Scientist: The target is a 4Fe-4S Wbl-type domain-containing protein from Rhodococcus.

Target sequence: MNTRPWCYDNIEDYDLDRSTLPKVLVARNACLNCPRLIQCRLDAAALRDKGTPPQSQVLGAVAYGHDGKPRDGAALVNYFNSRKPEKSAPPYVSKIC

Starting nanobody, numbered sequentially: EVQLLESGGGEVQPGGSLRLSCAASGFTFSKSNMSWYRQAPGKQREWVSTILYYGYTDYAESVKGRFTISRDNAKNTLYLQMSSLRAEDTAVYYCATIRYDYLYGVLNIKHYWGQGTLVTVKP

Backbone model:
Amino acid sequence: MNTRPWCYDNIEDYDLDRSTLPKVLVARNACLNCPRLIQCRLDAAALRDKGTPPQSQVLGAVAYGHDGKPRDGAALVNYFNSRKPEKSAPPYVSKIC
Amino acid sequence: EVQLLESGGGEVQPGGSLRLSCAASGFTFSKSNMSWYRQAPGKQREWVSTILYYGYTDYAESVKGRFTISRDNAKNTLYLQMSSLRAEDTAVYYCATIRYDYLYGVLNIKHYWGQGTLVTVKP
Repeated sequence: MNTRPWCYDNIEDYDLDRSTLPKVLVARNACLNCPRLIQCRLDAAALRDKGTPPQSQVLGAVAYGHDGKPRDGAALVNYFNSRKPEKSAPPYVSKIC
Repeated sequence: EVQLLESGGGEVQPGGSLRLSCAASGFTFSKSNMSWYRQAPGKQREWVSTILYYGYTDYAESVKGRFTISRDNAKNTLYLQMSSLRAEDTAVYYCATIRYDYLYGVLNIKHYWGQGTLVTVKP
């Protein structure tokens, strides 16, 4: 019997292009209590150091916009208010975490 | 200030056992998730195990069944019981935690690491 990170069964909520602000905030909070949190944050840092930051996803308790920039607080709210919806029914995104 | 101090490392024969301890201070240990990491010479730091504040545990595949993470909230101490040790378990072992708060509506997260304790499994 395996208990696995919440993102494995809820990956859609981590996608800033298709999810909603409330679901993204729930996903970010789930990261704060994930046993893999430190590793995910190290992985995200490595991606940023290579110049290929995470995009349009929550990773390591950080919400990244389509431009790879972290968003939080008012900036995250503004991101969702000003974004253009992506195409309907986009393909499944790969798991992160 | 947050402090993590590992101990219990040493030299051991293959198949042997060691128990590592991590003494924690400067934060509410009983409400904190705690992790062990290790770093072998010439390798990247690798996750070993995590115990969440409510007791849920998780392990890297390479150590499942051989290592057990536990905590004693009364003593503010994290443990790693290592059994059936192999040469590939040789590494510096680190205790780690994350603390976070909200400042002006923004989530702030800090990583904390101990200085490590060396475990050497003789060939």

All structures and effects of sequence changes here are computed predictions, not measurements.

What does Tyr53→Ala + Tyr56→Gln + His111→Glu do?

Colleague: It comes out ahead in the prediction and becomes the template for further changes. In CDR3, Glu111 replaces a hydrogen bond to target Arg41 with a salt bridge and also meets Ile38. In CDR2, Ala53 gives up a faint contact, while Gln56 loses a hydrogen bond to target Thr3 but reaches Met1. Charge pairing may help, though no change is isolated.

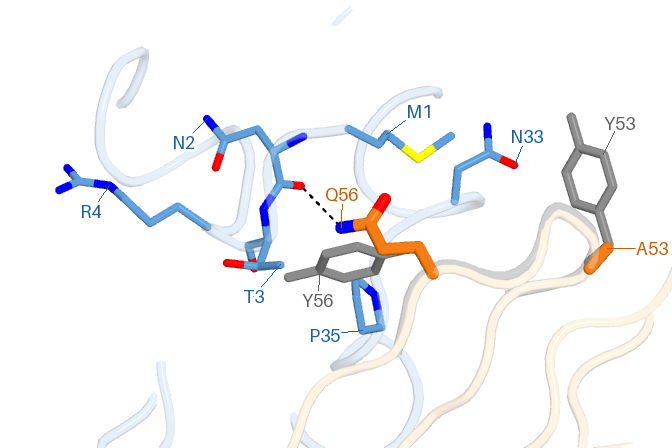
Tyr56→Gln and Tyr53→Ala near target Met1, Thr3 and Asn33, with old side chains gray, new ones orange and target residues blue. Throughout, dashed lines are the polar contacts of just the one model drawn; the text counts only contacts that most of the models share.

Scientist: What about Thr50→Asp + Thr97→Pro?

Colleague: That falls far behind, with no reliable predicted placement. Thr50 in CDR2 rests on target Pro35 and hydrogen-bonds to its backbone, while Thr97 grazes Ile38. A charge may suit that site poorly, or proline may distort the base of CDR3.

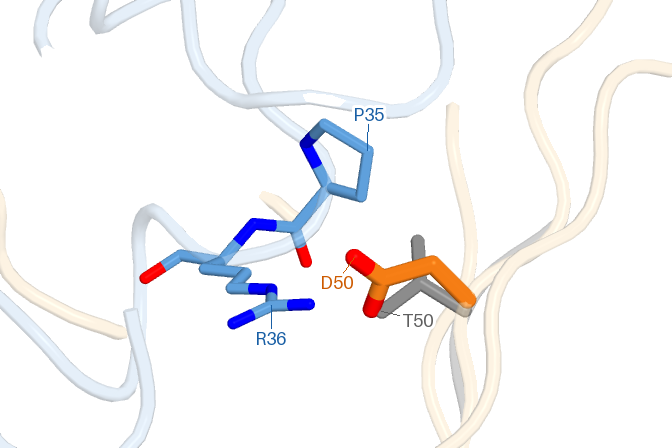
Thr50→Asp, overlaid on the template's pose, beside target Pro35 and Arg36.

Scientist: And Ile98→Val + Gly105→Pro + Glu111→Asp, all in CDR3?

Colleague: It underperforms in silico. Val98 still meets target Leu37 and Ile38, and Asp111 keeps the salt bridge. Pro105 gains target Leu32, but binder Leu107 loses its packing against Arg28 and Leu32, suggesting an unhelpful rearrangement of the loop.

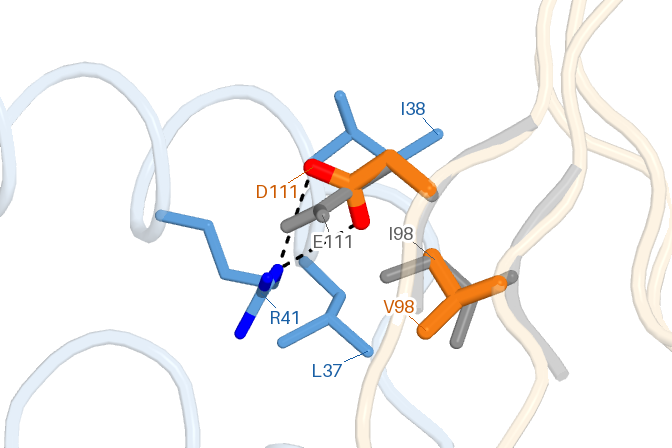
Glu111→Asp and Ile98→Val beside target Leu37, Ile38 and Arg41.

Scientist: How does Tyr54→Phe + Gly105→His + Leu107→Lys + Ile109→Tyr fare?

Colleague: It is expected to reduce affinity greatly, and no dependable pose emerges. The template's Leu107 and Ile109 both cover target Leu32. Charge and bulk could disrupt that hydrophobic contact, but the four changes cannot be separated.

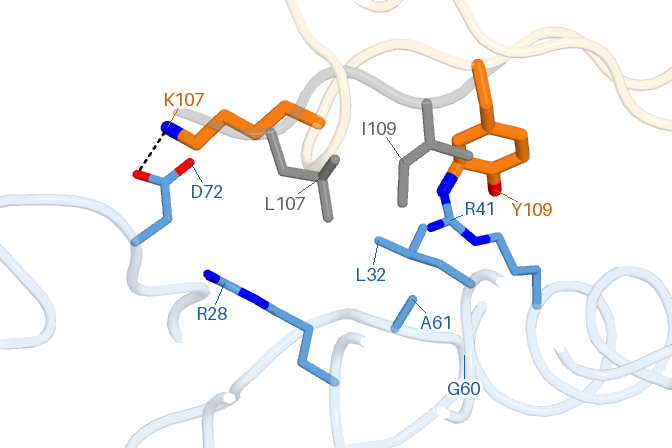
Ile109→Tyr and Leu107→Lys near target Arg28, Leu32, Arg41 and Asp72.

Scientist: What happens with Ser35→Trp + Gln56→Tyr?

Colleague: This outperforms the template in silico and replaces it. Where Ser35 in CDR1 only brushes target Pro35 and Ile38, tryptophan lies against both and hydrogen-bonds to the Pro35 backbone. The restored Tyr56 keeps target Thr3 and trades Met1 for Pro35, while framework Tyr37 gains a hydrogen bond to Gln39. The two aromatic side chains plausibly cover this nonpolar patch more fully.

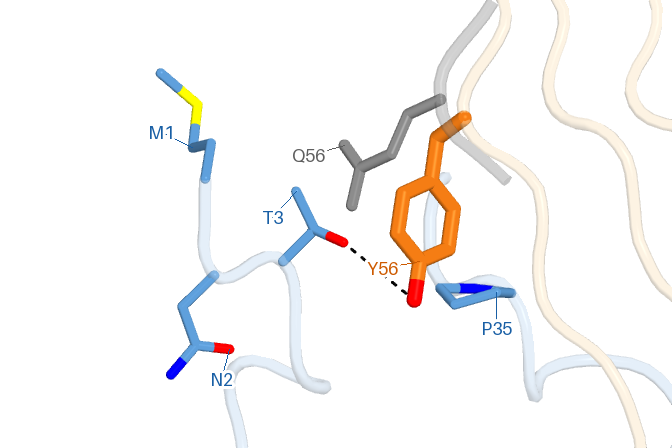
Gln56→Tyr beside target Met1, Thr3 and Pro35.

Scientist: And Trp35→Ser + Tyr54→Phe + Gly105→Leu?

Colleague: It comes out behind in the prediction. Ser35 loses tryptophan's packing and its hydrogen bond to target Pro35. Binder position 54 still has no stable contact and 105 stays marginal, so removing tryptophan is the likeliest cause.

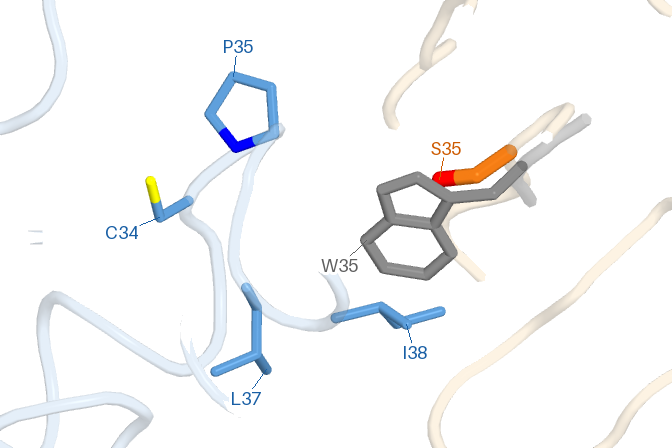
Trp35→Ser beside target Pro35, Leu37 and Ile38.

Scientist: What does Val106→Ser + Glu111→Asp give?

Colleague: The prediction is about level, so the template stays. Ser106 retains only a trace of valine's contact with target Asp72, while Asp111 still pairs with Arg41. Either length of acidic side chain appears to serve.

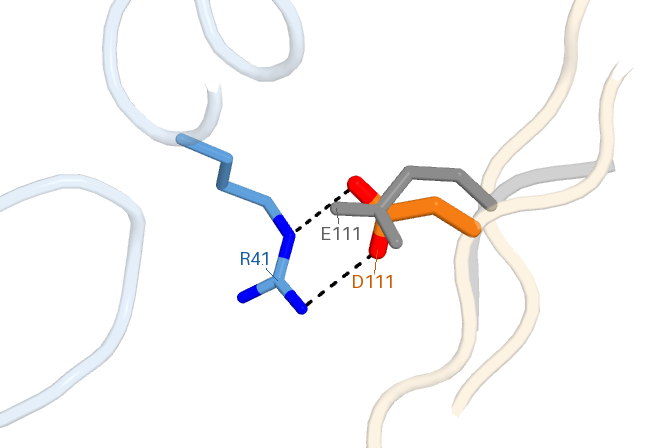
Glu111→Asp beside target Arg41.

Scientist: How about Trp35→Phe + Tyr100→Leu + Tyr102→Asp + Leu107→Tyr?

Colleague: It underperforms badly in silico. Phe35 keeps target Ile38 but, lacking the indole NH, cannot hydrogen-bond to Pro35. Leu100 and Asp102 both lose touch with target Leu32, whereas Tyr107 preserves leucine's contacts. Thinner coverage of Pro35 and Leu32 may account for the drop.

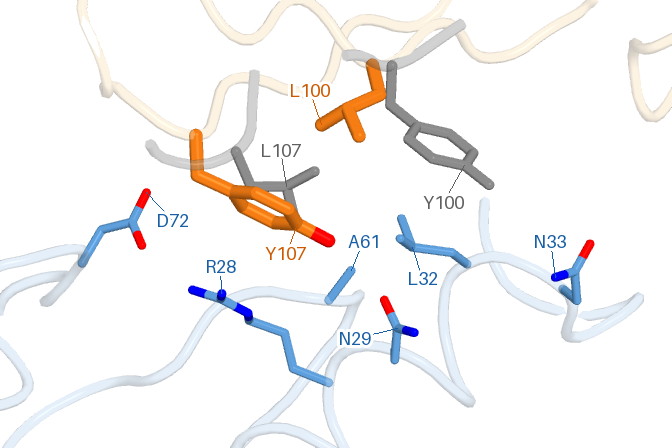
Leu107→Tyr and Tyr100→Leu near target Arg28, Leu32 and Asp72.

Scientist: And Thr50→Ile + Leu52→Tyr + Tyr100→His?

Colleague: A large loss of affinity is expected. Ile50 stays on target Pro35 but has no hydroxyl to bond with its backbone. Tyr52 leaves Pro35 for a hydrogen bond to target Asn33, and binder Trp35 and Tyr56 also stop packing there. His100 keeps target Leu32, so I suspect the disturbed cluster around Pro35.

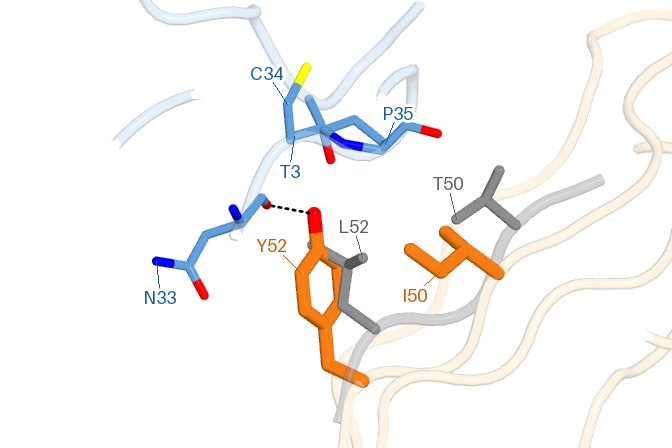
Leu52→Tyr and Thr50→Ile beside target Asn33 and Pro35.

Scientist: What comes of Asp58→Ser + Tyr100→Phe + Gly105→Asp + Glu111→Gln?

Colleague: It roughly ties in silico, and the template is kept. Ser58 loses a salt bridge to target Arg36, and Gln111 swaps the one to Arg41 for a hydrogen bond. Phe100 still covers target Leu32, and Asp105 makes only glancing contacts. Neither salt bridge looks essential in this combination.

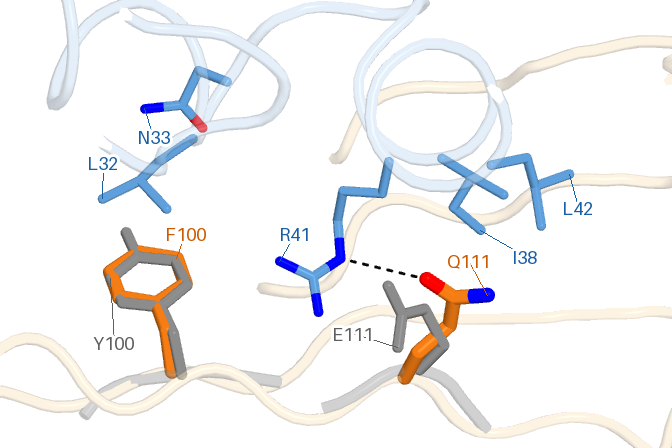
Glu111→Gln and Tyr100→Phe near target Leu32 and Arg41.

Scientist: And Ser32→Ala + Trp35→Ser + Ile98→Val + Gly105→Pro?

Colleague: The prediction puts it far behind. Binder position 32 has no lasting contact either way, Val98 keeps isoleucine's partners, and Pro105 reaches target Leu32. But Ser35 only skims target Pro35 and Ile38, and binder Tyr37 and Leu52 lose contacts too. An altered CDR3 may compound the loss of tryptophan.

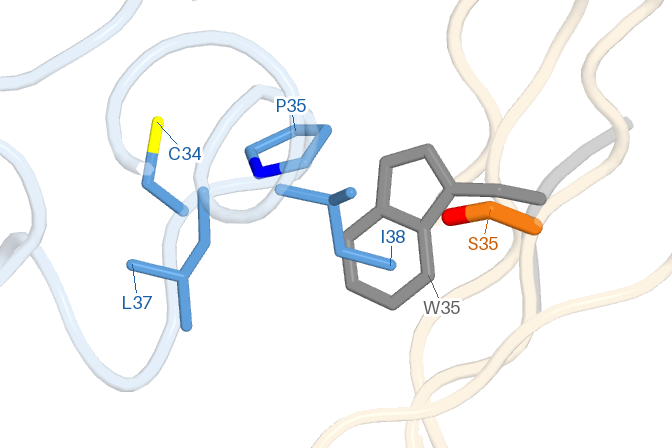
Trp35→Ser near target Cys34, Pro35 and Ile38.

Scientist: What about Trp35→Ser + Leu52→His + Tyr54→Phe + Tyr102→Asp?

Colleague: It is expected to reduce affinity sharply. His52 still meets target Pro35, but Ser35 hardly does, and binder Tyr56 slips off it. Phe54 and Asp102 make little or no contact. A new backbone hydrogen bond from binder Gly105 to target Gly73 apparently cannot compensate.

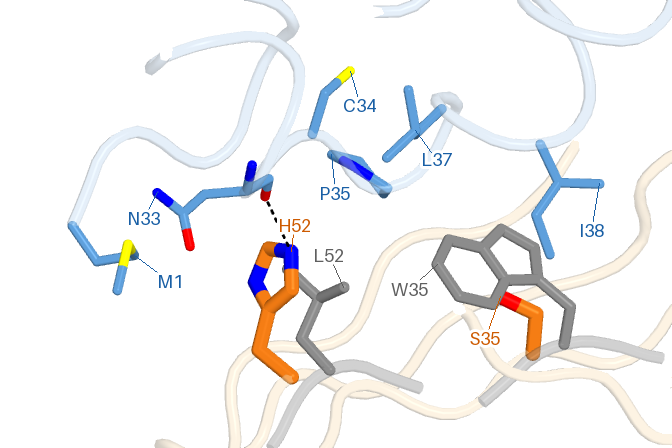
Trp35→Ser and Leu52→His near target Asn33, Pro35 and Ile38.

Scientist: How does Tyr102→Met + Gly105→Thr + Val106→Ser + Glu111→Asp do?

Colleague: It is expected to enhance affinity and becomes the template. Gly105 hardly reaches the target, whereas Thr105 nestles against Leu25, Gly73 and Val77. Its backbone hydrogen-bonds to target Arg28 and Gly73, and its hydroxyl to the Gly73 backbone. Met102 and Ser106 touch only lightly, and Asp111 keeps the salt bridge. Since the changes at 106 and 111 are neutral as a pair, Thr105 is the probable contributor, though Met102 may share the credit.

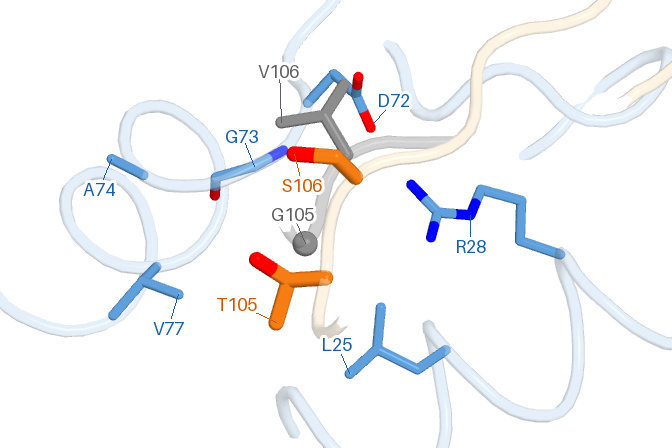
Gly105→Thr and Val106→Ser near target Leu25, Arg28, Gly73 and Val77, with the old binder overlaid on the new pose.

Scientist: And Leu52→Phe + Leu107→Tyr + Ile109→Leu + Asp111→Lys?

Colleague: That underperforms severely in silico, with no trustworthy pose. Ile109 and Asp111 both sit against target Arg41, so lysine could turn attraction into repulsion. Larger rings at binder positions 52 and 107 might also crowd the interface.

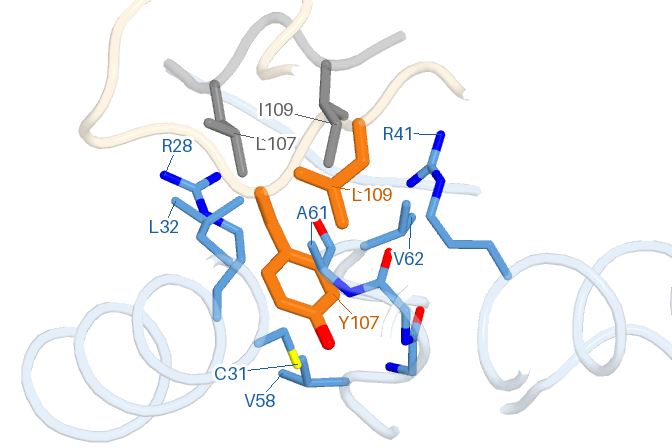
Leu107→Tyr and Ile109→Leu, overlaid on the template's pose, near target Arg28, Leu32 and Arg41.

Scientist: What does Asn33→Lys + Thr50→Ile + Leu52→Ile + Met102→Phe do?

Colleague: It comes out behind in the prediction. Lys33 in CDR1 touches the target's own Asn33 but loses the hydrogen bond to it. Ile50 stays on target Pro35, while Ile52 and Tyr56 come away. Those losses seem to outweigh Phe102's new contact with target Leu32.

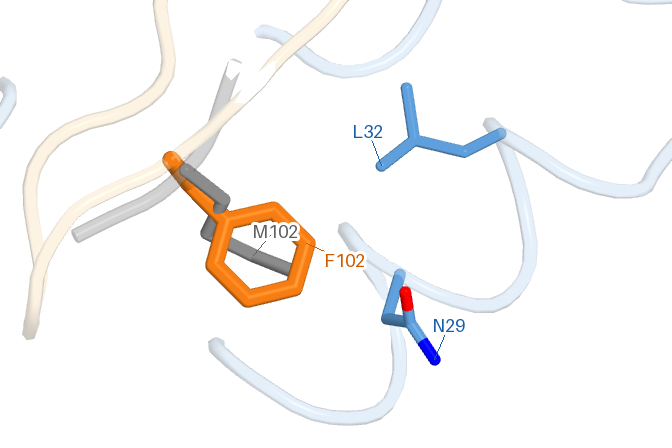
Met102→Phe beside target Asn29 and Leu32.

Scientist: How about Thr105→Gly + Ile109→Lys?

Colleague: Affinity is expected to fall. Glycine gives up threonine's packing and hydrogen bonds around target Gly73. Lys109 gains a hydrogen bond to the target's Ala61 backbone but brings a positive charge close to Arg41. Either change could be responsible.

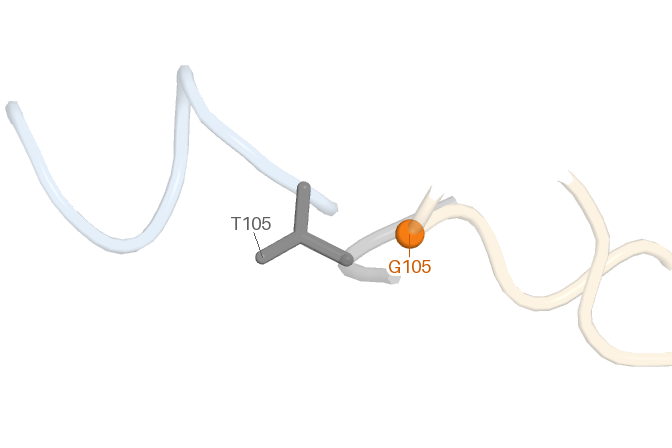
Thr105→Gly, with the old binder overlaid on the new pose and no target residue near enough to draw.

Scientist: And Ser106→Thr + Asp111→Glu?

Colleague: Predicted affinity is essentially unchanged, so the template stands. Thr106, like serine, only brushes target Arg28, Asp72 and Gly73, and Glu111 maintains the salt bridge to Arg41. Both changes preserve the local chemistry.

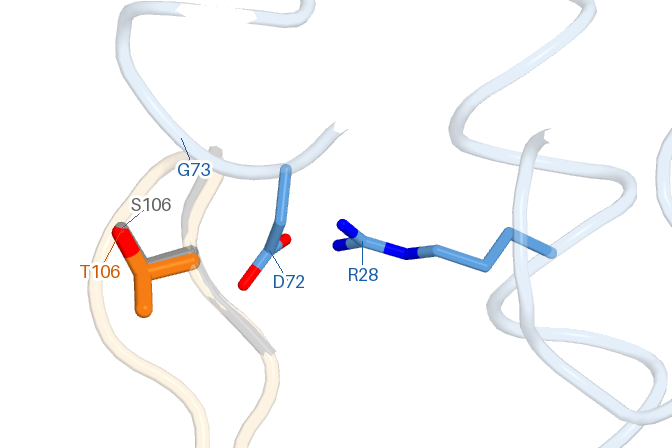
Ser106→Thr near target Arg28, Asp72 and Gly73.

Scientist: What happens with Trp35→Ser + Thr105→Asp + Ser106→Pro + Asp111→Gln?

Colleague: It lands far behind in the prediction, and its placement is too uncertain to read contacts from. The design replaces the template's partners for target Pro35, Gly73 and Arg41 together, and proline restricts the CDR3 backbone. Several anchors may weaken at once.

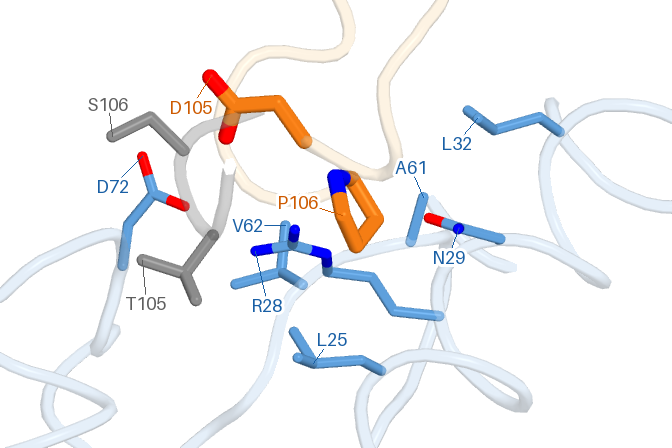
Thr105→Asp and Ser106→Pro, overlaid on the template's pose, near target Leu25, Arg28 and Asp72.

Scientist: And Leu52→Val + Tyr56→Asn + Thr105→Leu + Leu107→Ile?

Colleague: It underperforms in silico. The smaller Val52 and Asn56 withdraw from target Pro35. Leu105 keeps the backbone hydrogen bonds but loses target Val77 and the hydroxyl bond to Gly73. Ile107 retains leucine's contacts, which points toward the other changes.

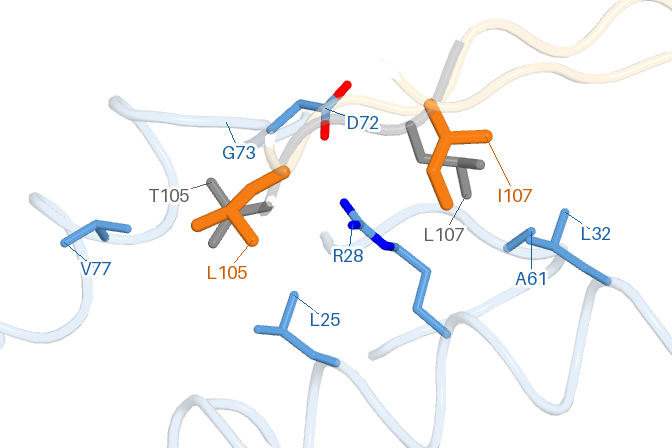
Thr105→Leu and Leu107→Ile near target Leu25, Arg28, Leu32 and Gly73.

Scientist: Which design is best overall?

Colleague: The template carrying Ser35→Trp + Tyr53→Ala + Tyr102→Met + Gly105→Thr + Val106→Ser + His111→Asp relative to the start. It far outperforms the starting nanobody in silico, with a confidently predicted interface.

Its sequence is: EVQLLESGGGEVQPGGSLRLSCAASGFTFSKSNMWWYRQAPGKQREWVSTILAYGYTDYAESVKGRFTISRDNAKNTLYLQMSSLRAEDTAVYYCATIRYDMLYTSLNIKDYWGQGTLVTVKP

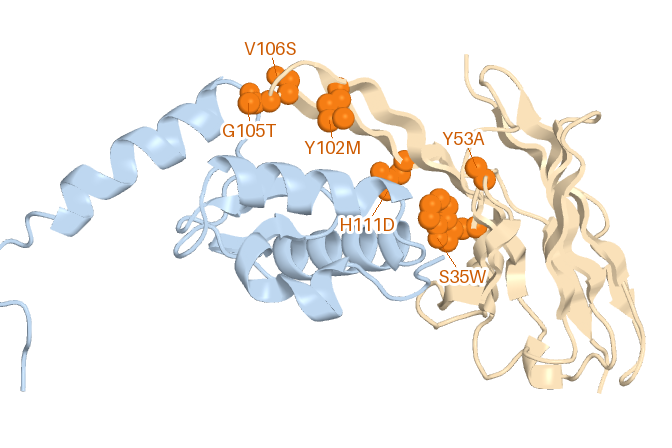
The whole complex, with the target pale blue, the binder pale orange and side chains that differ from the start as orange spheres.

Scientist: What does this target want from a binder?

Colleague: The predictions favor close coverage of target Pro35, Leu37 and Ile38. That means tryptophan at binder position 35, offering both bulk and a hydrogen bond donor, supported by Thr50, Leu52, Tyr56 and Ile98, with framework Tyr37 and Trp113 against target Ile38 and Leu42.

In CDR3 they favor threonine at 105, which can both pack and hydrogen-bond around target Gly73, plus an aromatic ring at 100 and an aliphatic side chain at 107 over target Leu32. Beside target Arg41, they favor Ile109 and either acid at 111, although glutamine is tolerated in one combination.

They disfavor designs that shrink Trp35, replace Leu52, put lysine near target Arg41 or introduce proline into CDR3. Because the changes come in groups, each of these preferences remains an inference.